Binding this site on an L,D-transpeptidase from a Verrucomicrobiota bacterium means gripping a surface made of loops with very mixed chemistry. Aromatic rings lie among glycines, which offer only backbone, and charged side chains that are costly to take out of water. A binder has to cover the nonpolar surface while leaving the polar groups either solvated or paired. Here the starting point is a helical minibinder of 64 residues. All structures and binding outcomes below are computed predictions, and none comes from an experiment.

Target sequence: MVISTREQKLALLDRGNVAAIYPISTSKFGLGDWRGSYCTPLGEMEIAQKIGDGAELGTVFKDLRRTGEIIPVDAPGRDPIVTRILWLRGRENRNANAFGRHIYIHGTPEERNIGLRVSYGCIRMRSSDVINLYNIVGLGARVTIVDAPLAAVVPSMVSASSMDPHRNPAPLVIR

Starting binder sequence: DFMEKLFEYMKEFIDTDDPEVEKEFRKFLKENGFSDKRIERLMRLLERVKNGEYVEELPEFLKQ

Predicted structure:
Amino acid sequence: MVISTREQKLALLDRGNVAAIYPISTSKFGLGDWRGSYCTPLGEMEIAQKIGDGAELGTVFKDLRRTGEIIPVDAPGRDPIVTRILWLRGRENRNANAFGRHIYIHGTPEERNIGLRVSYGCIRMRSSDVINLYNIVGLGARVTIVDAPLAAVVPSMVSASSMDPHRNPAPLVIR
Amino acid sequence: DFMEKLFEYMKEFIDTDDPEVEKEFRKFLKENGFSDKRIERLMRLLERVKNGEYVEELPEFLKQ
């Protein structure tokens, strides 16, 4: 998959072709991999762990464990990690701290703000979107995070700049 | 760690409108060698973030 911090979009790829595009949110503090920072790291990564198998939409996680609480979408004053967690490990020196910094792709109840840079380092997704992603990707799945438009790094997207970010293209083979 | 405290202060400043938070943050910056000019520039960048703007140059500013 490819995450564009520039466009706040995640492209799920199958053999180089776009299978889905999801809106996402990255850090309001910008880009980086410093320990103790709230920045979103760039570069080649992989899914190291998957947490939340079978969890109901809106299931709250704390310290990577279900609390037993389930909250609705856009619950006022609530912004815990919900639904699913995909824990990232860096594959480059510039993102080597990602795993120890707890950089996730995860669900958020704050779905009205998806597409805006409102996170504290992680990649936020709508709960329905992260469930779909979680069910498709396995451990070791490659995650590339770039500060560029998707069309700049996904050749099959050169003519796709007019696509609705919430609309999937025609069904493709899922990898 | 200086970077950890710096980011904690920046987060609290962005997330609240408490003048005491700003006062403590400015004190922290001065105690860690920031000039008055650099403090004012950082505060202007963070006001833009607080207003919902993505400030692309913020990480590079912090490296200086």
């Amino acid at each position: 998959m490819v995450i564009s911090t520039r466009e706040q979009k995640l492209a799920l790829l199958d053999r180089g072709n776009v299978a889905a595009i999801y809106p996402i949110s990255t850090s309001k503090f910008g880009l980086g991999d410093w320990r103790g920072s709230y920045c979103t790291p760039l570069g080649e990564m992989e899914i190291a762990q998957k947490i939340g198998d079978g969890a109901e939409l809106g299931t709250v996680f704390k310290d990577l464990r279900r609390t037993g609480e389930i909250i609705p979408v856009d619950a006022p004053g609530r912004d815990p990690i919900v639904t699913r967690i995909l824990w990232l490990r860096g594959r480059e020196n510039r993102n080597a701290n990602a795993f120890g910094r707890h950089i996730y792709i995860h669900g958020t109840p704050e779905e009205r703000n998806i597409g805006l840079r409102v996170s504290y380092g992680c990649i936020r997704m709508r709960s329905s979107d992260v469930i779909n992603l979680y069910n498709i990707v396995g451990l070791g799945a490659r995650v590339t995070i770039v500060d560029a438009p998707l069309a700049a790094v996904v050749p099959s997207m050169v003519s796709a700049s007019s696509m609705d970010p919430h609309r999937n293209p025609a069904p493709l083979v899922i990898r | 760690d200086f970077m950890e405290k710096l980011f904690e202060y920046m987060k609290e400043f962005i997330d609240t409108d408490d003048p005491e938070v700003e006062k403590e943050f400015r004190k922290f910056l001065k105690e860690n060698g920031f000039s008055d000019k650099r403090i004012e520039r950082l505060m202007r960048l963070l006001e833009r973030v607080k207003n919902g703007e993505y400030v692309e140059e913020l990480p590079e500013f912090l490296k200086q």

In the starting model, the binder's first helix lays F7, M10, K11 and I14 against target F29, while binder M3, P59 and K63 meet target W34. Each candidate is compared with the parent sequence, meaning the best design up to that point.

## Candidate 1: K11L

K11L, in the binder's first helix, is predicted to weaken binding. The original lysine rests against target F29, Y38 and Y120, whereas the leucine variant cannot be placed on the target with confidence. Leucine might seem a natural partner for aromatic rings, but lysine offers them a slender hydrocarbon chain with a positive tip, which may fit better. The parent sequence keeps K11.

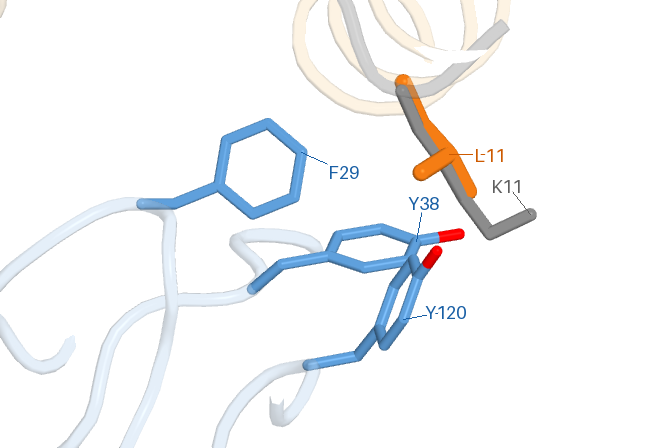
Binder substitution K11L, with the old side chain in gray, the new one in orange, and target F29, Y38 and Y120 in blue. Throughout, dashed lines are the polar contacts of just the one model drawn; the text goes by what most predictions agree on, which may be fewer bonds.

## Candidate 2: K11H and E56K

Combining K11H in helix 1 with E56K in a binder loop gives what is expected to be a much weaker binder. No reliable arrangement of the complex emerges. Histidine replaces the lysine beside the target's aromatic rings, and the charge reversal removes the acid that forms a salt bridge with target R6. Although E56 also lies near the negative target D147, any relief of that repulsion is evidently not enough. The loss cannot be assigned to either substitution alone, and both are dropped.

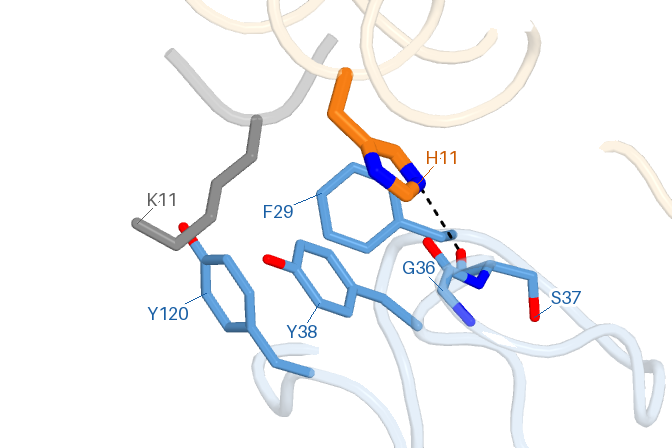
Binder substitution K11H beside target F29, G36, S37, Y38 and Y120.

## Candidate 3: I14V

The helix 1 substitution I14V outperforms the parent sequence in silico. Valine keeps isoleucine's contact with target F29, and binder L58 in helix 4 now reaches the same ring. Trimming one carbon while retaining the branched shape may let the helices settle more closely around it. V14 is carried forward.

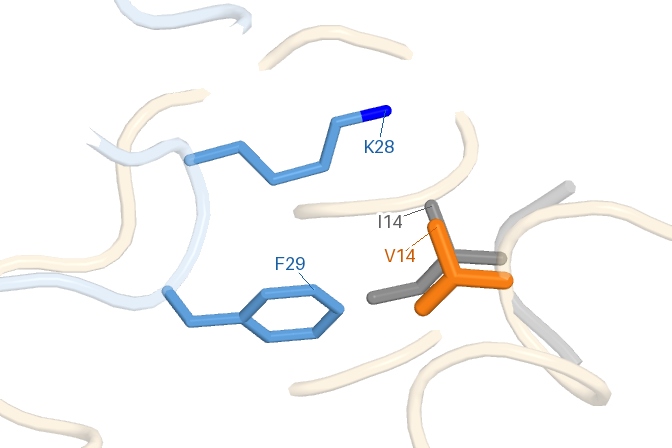
Binder substitution I14V with target K28 and F29.

## Candidate 4: V49M and P59A

Together, V49M in helix 3 and P59A in helix 4 leave predicted binding about the same. Methionine retains valine's contact with target K28 and extends to F29, and binder Y54 also gains K28. However, alanine only grazes target L31 and W34, where proline sits against G30 and W34, and binder M10 and V14 lose target F29. Gains and losses may cancel. Neither substitution is kept.

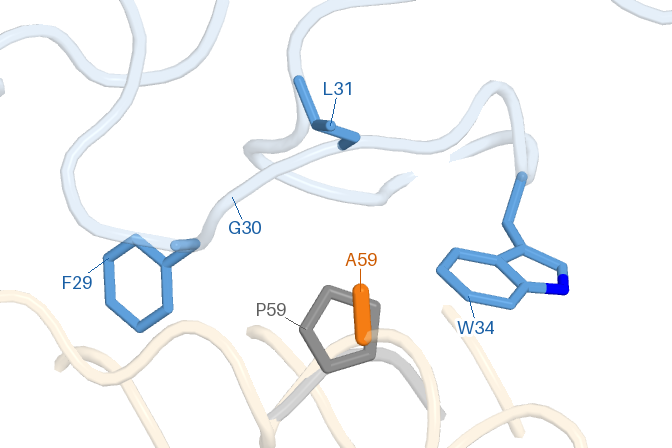
Binder substitution P59A near target F29, G30, L31 and W34.

## Candidate 5: F7Y and V14T

F7Y and V14T, both in helix 1, are together predicted to strengthen binding. Each introduces a hydroxyl group. Tyrosine keeps phenylalanine's contacts with target F29, S37, Y38 and C39 but gives up W34, and binder M3 shifts from target W34 to G36. Threonine, close to valine in shape, still lies against target F29 and adds a hydrogen bond to target K28. That bond is a plausible contributor, though the effects of the substitutions are not separated. Both enter the parent sequence.

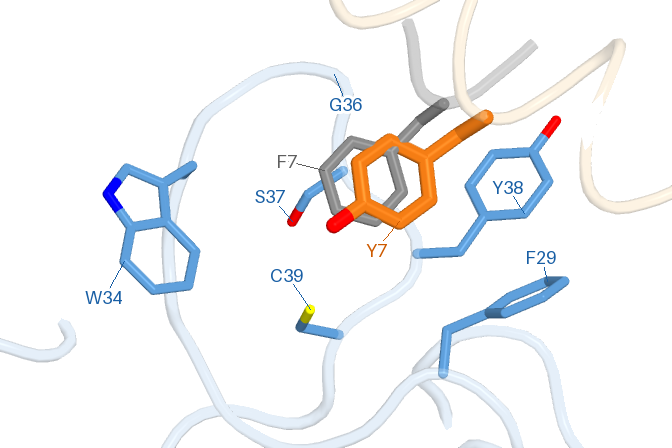
Binder substitution F7Y among target F29, W34, G36, S37, Y38 and C39.

## Candidate 6: Y7E

With Y7E in helix 1, the design underperforms by a wide margin in silico. Tyrosine spreads across target F29, S37, Y38 and C39. With glutamate, the binder docks differently, and the new residue touches target F29, forms a salt bridge with K28 and hydrogen-bonds to Y120. These polar interactions apparently cannot replace the broad surface of a ring, so Y7 stays.

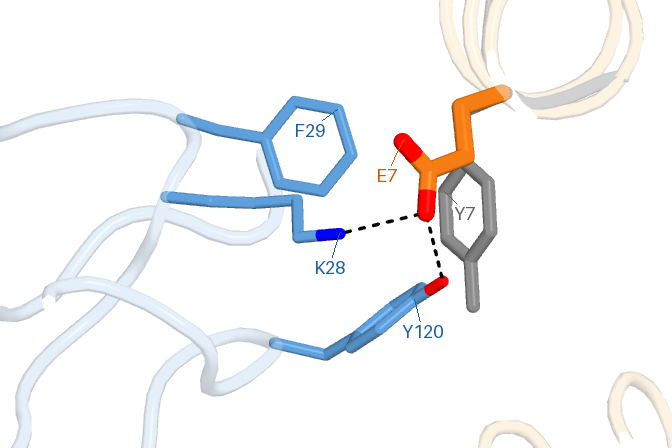
Y7E with target K28, F29 and Y120, the old binder superimposed on the new pose.

## Candidate 7: P59K

P59K, in helix 4, is predicted to weaken binding sharply. Proline nestles against target G30, W34 and C39, while the lysine variant has no dependable docked position. A compact, nonpolar ring can approach glycine backbone and tryptophan closely, and a long charged chain probably cannot be accommodated there. The substitution is discarded.

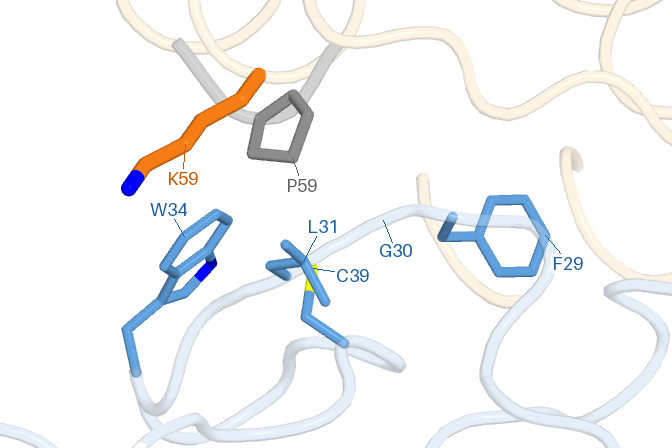
Binder substitution P59K facing target F29, G30, L31, W34 and C39.

## Candidate 8: E4R

The candidate carrying E4R, near the start of helix 1, is expected to be a weaker binder. Glutamate lies against target G36, which arginine only brushes. The charge is reversed, but no salt bridge to the target is broken, and this small change in contact does not clearly explain the result. E4 is retained.

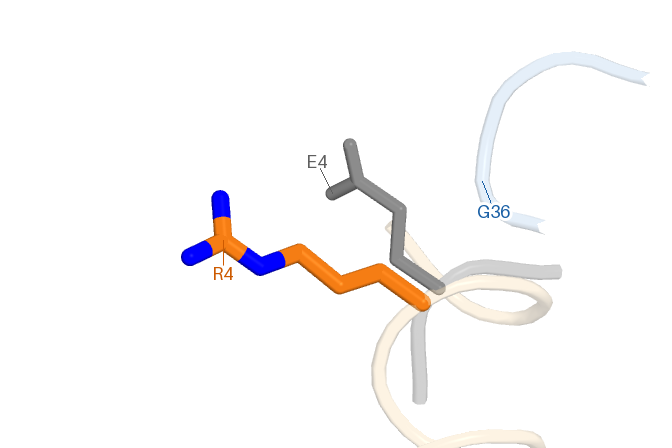
Binder substitution E4R next to target G36.

## Candidate 9: L46V

L46V, in helix 3, greatly underperforms the parent sequence in silico. Leucine makes only glancing contact with target F29, yet with valine the binder's placement becomes uncertain. Direct contact hardly accounts for so large a loss. Valine is shorter and less favorable in helices, so it may disturb the binder's own packing behind the interface. L46 remains.

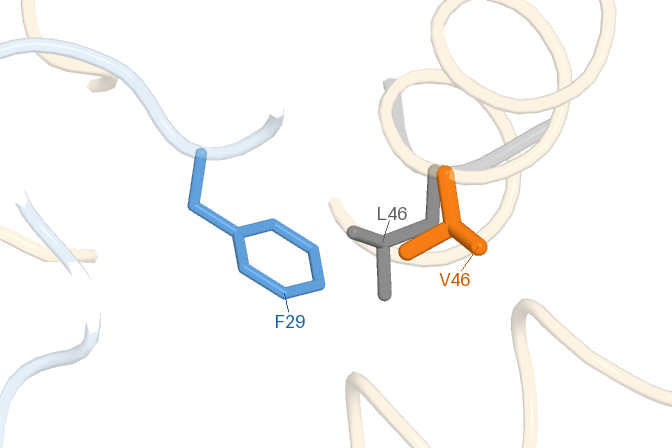
L46V near target F29, with the variant overlaid on the earlier design's pose.

## Candidate 10: K63W

Near the end of helix 4, K63W is predicted to strengthen binding. Lysine contacts target W34, and tryptophan keeps that contact while extending to target S37. Its broad indole ring probably covers this loop more fully. The gain comes even though binder M3 loses target G36 and binder Y7 loses target C39. W63 joins the parent sequence.

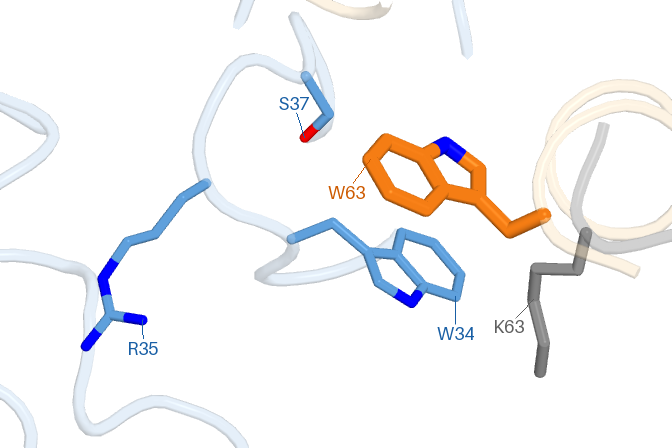
Binder substitution K63W alongside target W34, R35 and S37.

## Candidate 11: P59R

Introducing P59R in helix 4 is expected to make a far weaker binder. Proline's fit against target G30, W34 and C39 gives way to a complex that cannot be modelled confidently. Arginine thus behaves like lysine, whereas the small alanine is tolerated alongside V49M. The pattern suggests that this spot resists long, positive side chains, and proline stays.

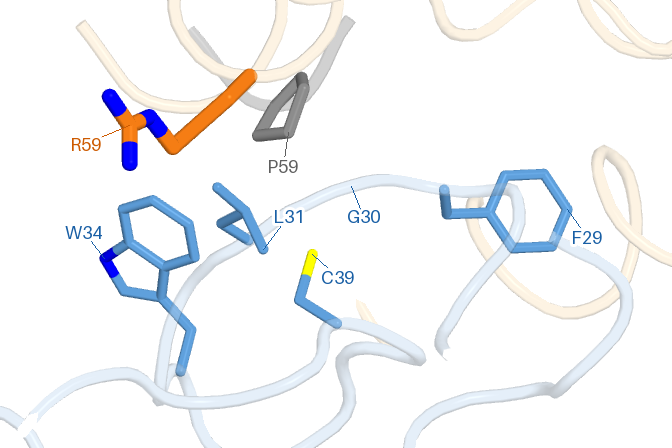
Binder substitution P59R with target F29, G30, L31, W34 and C39.

## Candidate 12: K11E

The helix 1 charge reversal K11E is predicted to weaken binding severely. In the current parent sequence, lysine lies along target Y38 and Y120, but glutamate yields no trustworthy binding mode. A shorter chain ending in a carboxylate is likely a poor match for electron-rich ring faces, which tend to attract cations. The substitution is rejected.

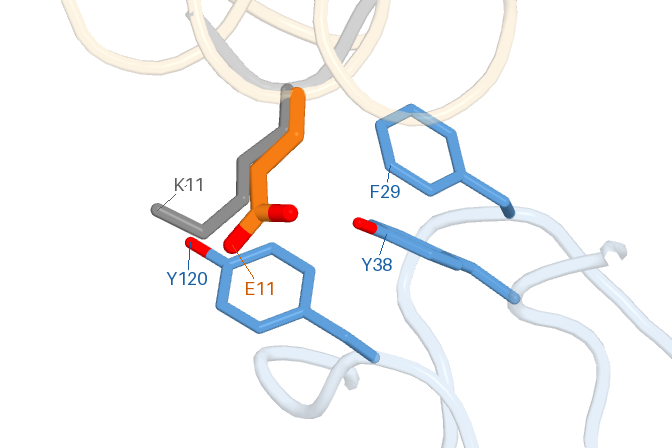
K11E with target F29, Y38 and Y120, the variant superimposed on the earlier design's pose.

## Candidate 13: V49I

With V49I in helix 3, the candidate is expected to be a stronger binder. Valine at this stage touches target F29, and isoleucine instead leans on target K28, while binder Y54 loses target G30. The extra carbon may fit well against the hydrocarbon part of the lysine. Contact with K28 is not the whole explanation, since the starting valine and the earlier methionine also make it. I49 is carried forward.

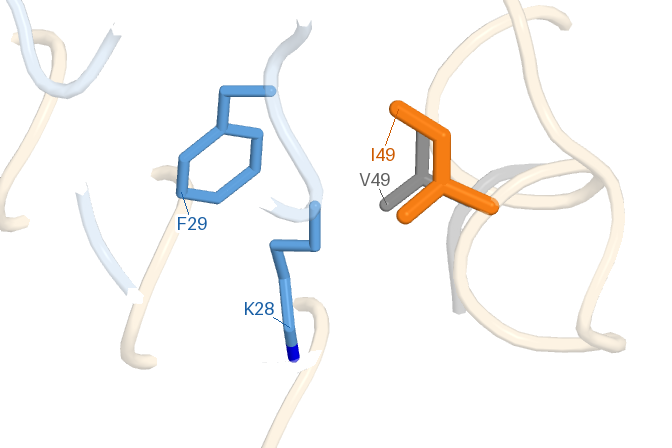
Binder substitution V49I beside target K28 and F29.

## Candidate 14: K11R

K11R, in helix 1, underperforms heavily in silico. Arginine preserves the positive charge and meets target F29, Y38 and Y120 just as lysine does, so the contacts leave the loss unexplained. Its wide, flat guanidinium group may fit less well than a small amine. Charge alone is apparently insufficient here, and K11 is kept.

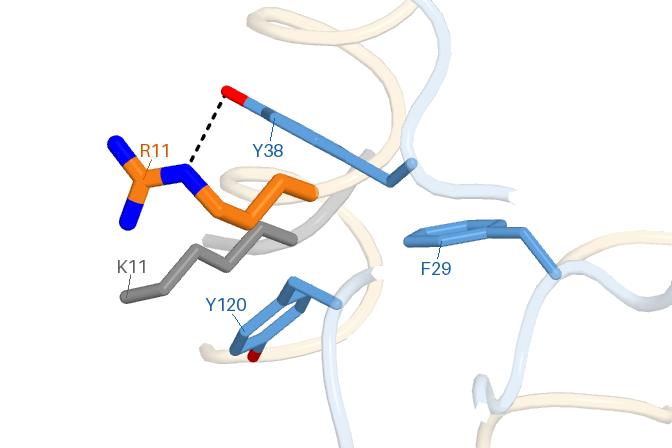
Binder substitution K11R among target F29, Y38 and Y120.

## Candidate 15: E4D

Shortening a helix 1 acid through E4D is predicted to weaken binding. Aspartate keeps the negative charge but scarcely reaches target G36, on which glutamate rests. Aspartate is also a poorer helix former, which could matter more than the loosened contact. The parent sequence is unchanged.

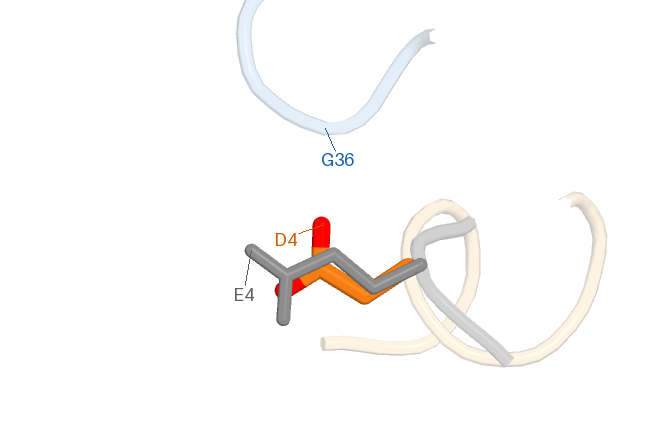
Binder substitution E4D near target G36.

## Candidate 16: F25I

F25I, in helix 2, performs about as well as the parent sequence in silico. Neither side chain has a persistent contact with the target, although binder Y54 regains target G30. The binder seems to tolerate this exchange of hydrophobic residues away from the interface, but it is not adopted.

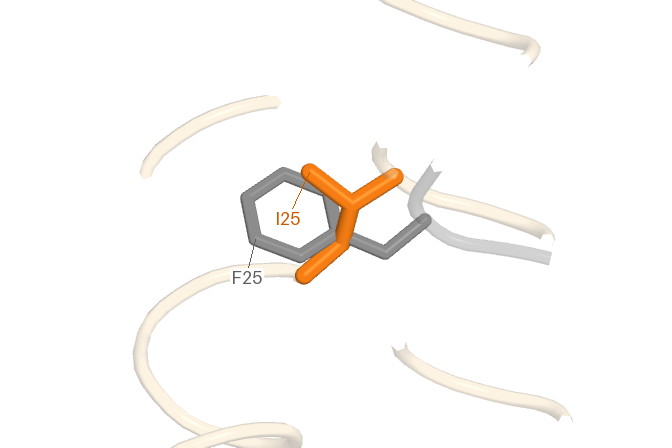
Binder substitution F25I, with no target residue near enough to be drawn.

## Candidate 17: T14L

The helix 1 substitution T14L is expected to give a much weaker binder. Leucine still touches target F29 but cannot make threonine's hydrogen bond to target K28. Binder D15 also loses its salt bridge with K28, and binder L58 loses target F29. Taken with the earlier gain from isoleucine to valine, this suggests that a larger residue here keeps its neighbors from their partners. T14 stays.

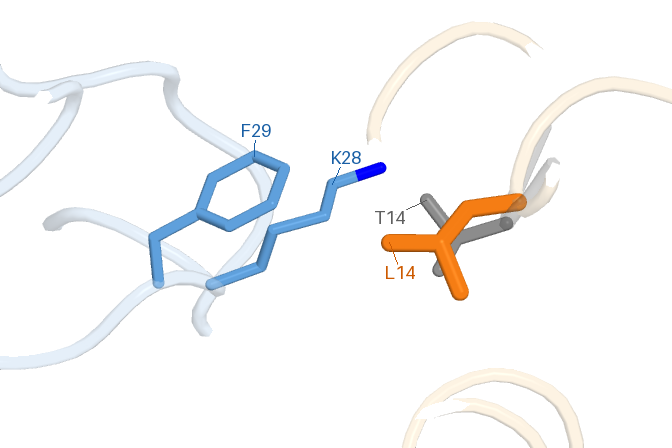
Binder substitution T14L facing target K28 and F29.

## Candidate 18: K37A

K37A, in the binder's third helix, makes no appreciable difference to predicted binding. Neither lysine nor alanine engages the target consistently, and both suit a helix, which probably explains the tolerance. The parent sequence retains its lysine.

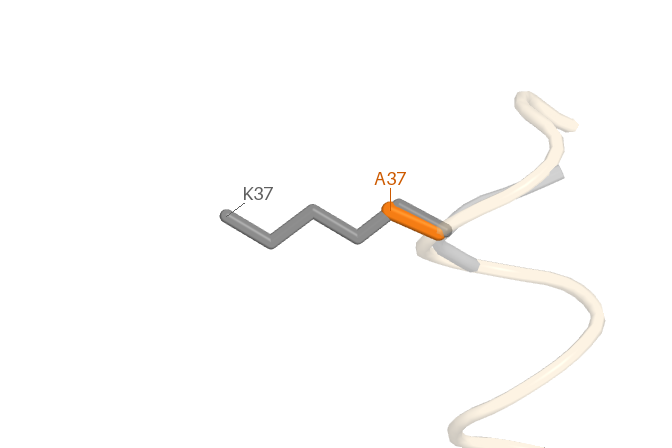
Binder substitution K37A, with no target residue within drawing range.

## Candidate 19: E4K

With E4K in helix 1, predicted binding is essentially unchanged. Lysine only skims target G36, where glutamate makes fuller contact. Arginine and aspartate loosen the same contact and fare worse, so neither that contact nor charge alone explains this position. E4K is not carried forward.

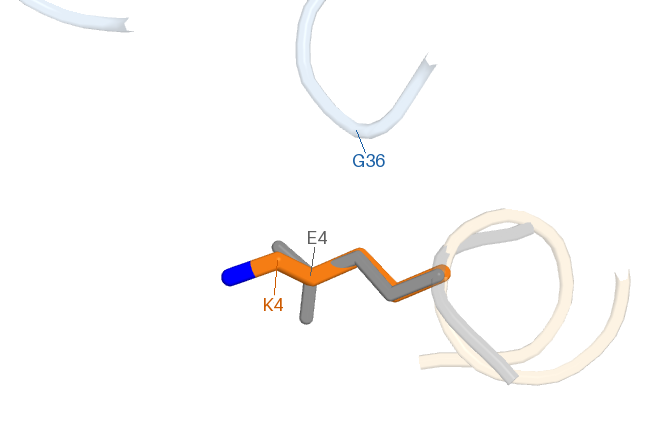
Binder substitution E4K beside target G36.

## The resulting design

The best design overall is candidate 13, which differs from the start by F7Y, I14T (by way of valine), V49I and K63W. It is expected to be a much stronger binder than the starting design, and its interface is modelled with confidence.

Final binder sequence: DFMEKLYEYMKEFTDTDDPEVEKEFRKFLKENGFSDKRIERLMRLLERIKNGEYVEELPEFLWQ

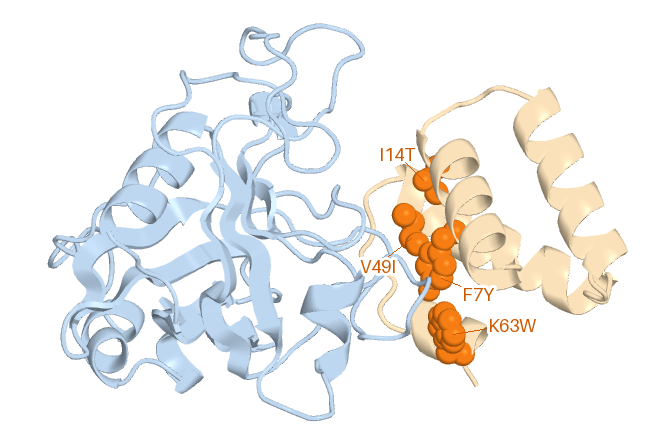
The whole final complex, with the target in pale blue, the binder in pale orange and side chains that differ from the start as orange spheres.

## What this target wants from a binder

The predictions favor a binder that surrounds target F29, here with Y7, M10, K11, T14 and L58. Binder position 7 suits an aromatic ring that also covers target S37 and Y38. Position 11 favors lysine specifically, lying among target F29, Y38 and Y120. Position 14 does best with a small branched residue, and threonine there also offers a hydrogen bond to target K28.

Around this center, the favored design meets target K28 with both the nonpolar I49 and a salt bridge from D15. Binder D15 and E8 hydrogen-bond to target Y120 and Y38 respectively, and binder E56 pairs with target R6, though none of these acids is tested alone. At target W34, the predictions favor a compact residue such as proline at binder position 59 and a broad tryptophan at 63.

The binder substitutions to avoid, by these predictions, are glutamate at 7, replacement of the lysine at 11 even by arginine, bulk at 14, and long positive chains at 59. L46 is best preserved despite its slight contact with the target, and position 4 accepts glutamate or lysine more readily than arginine or aspartate.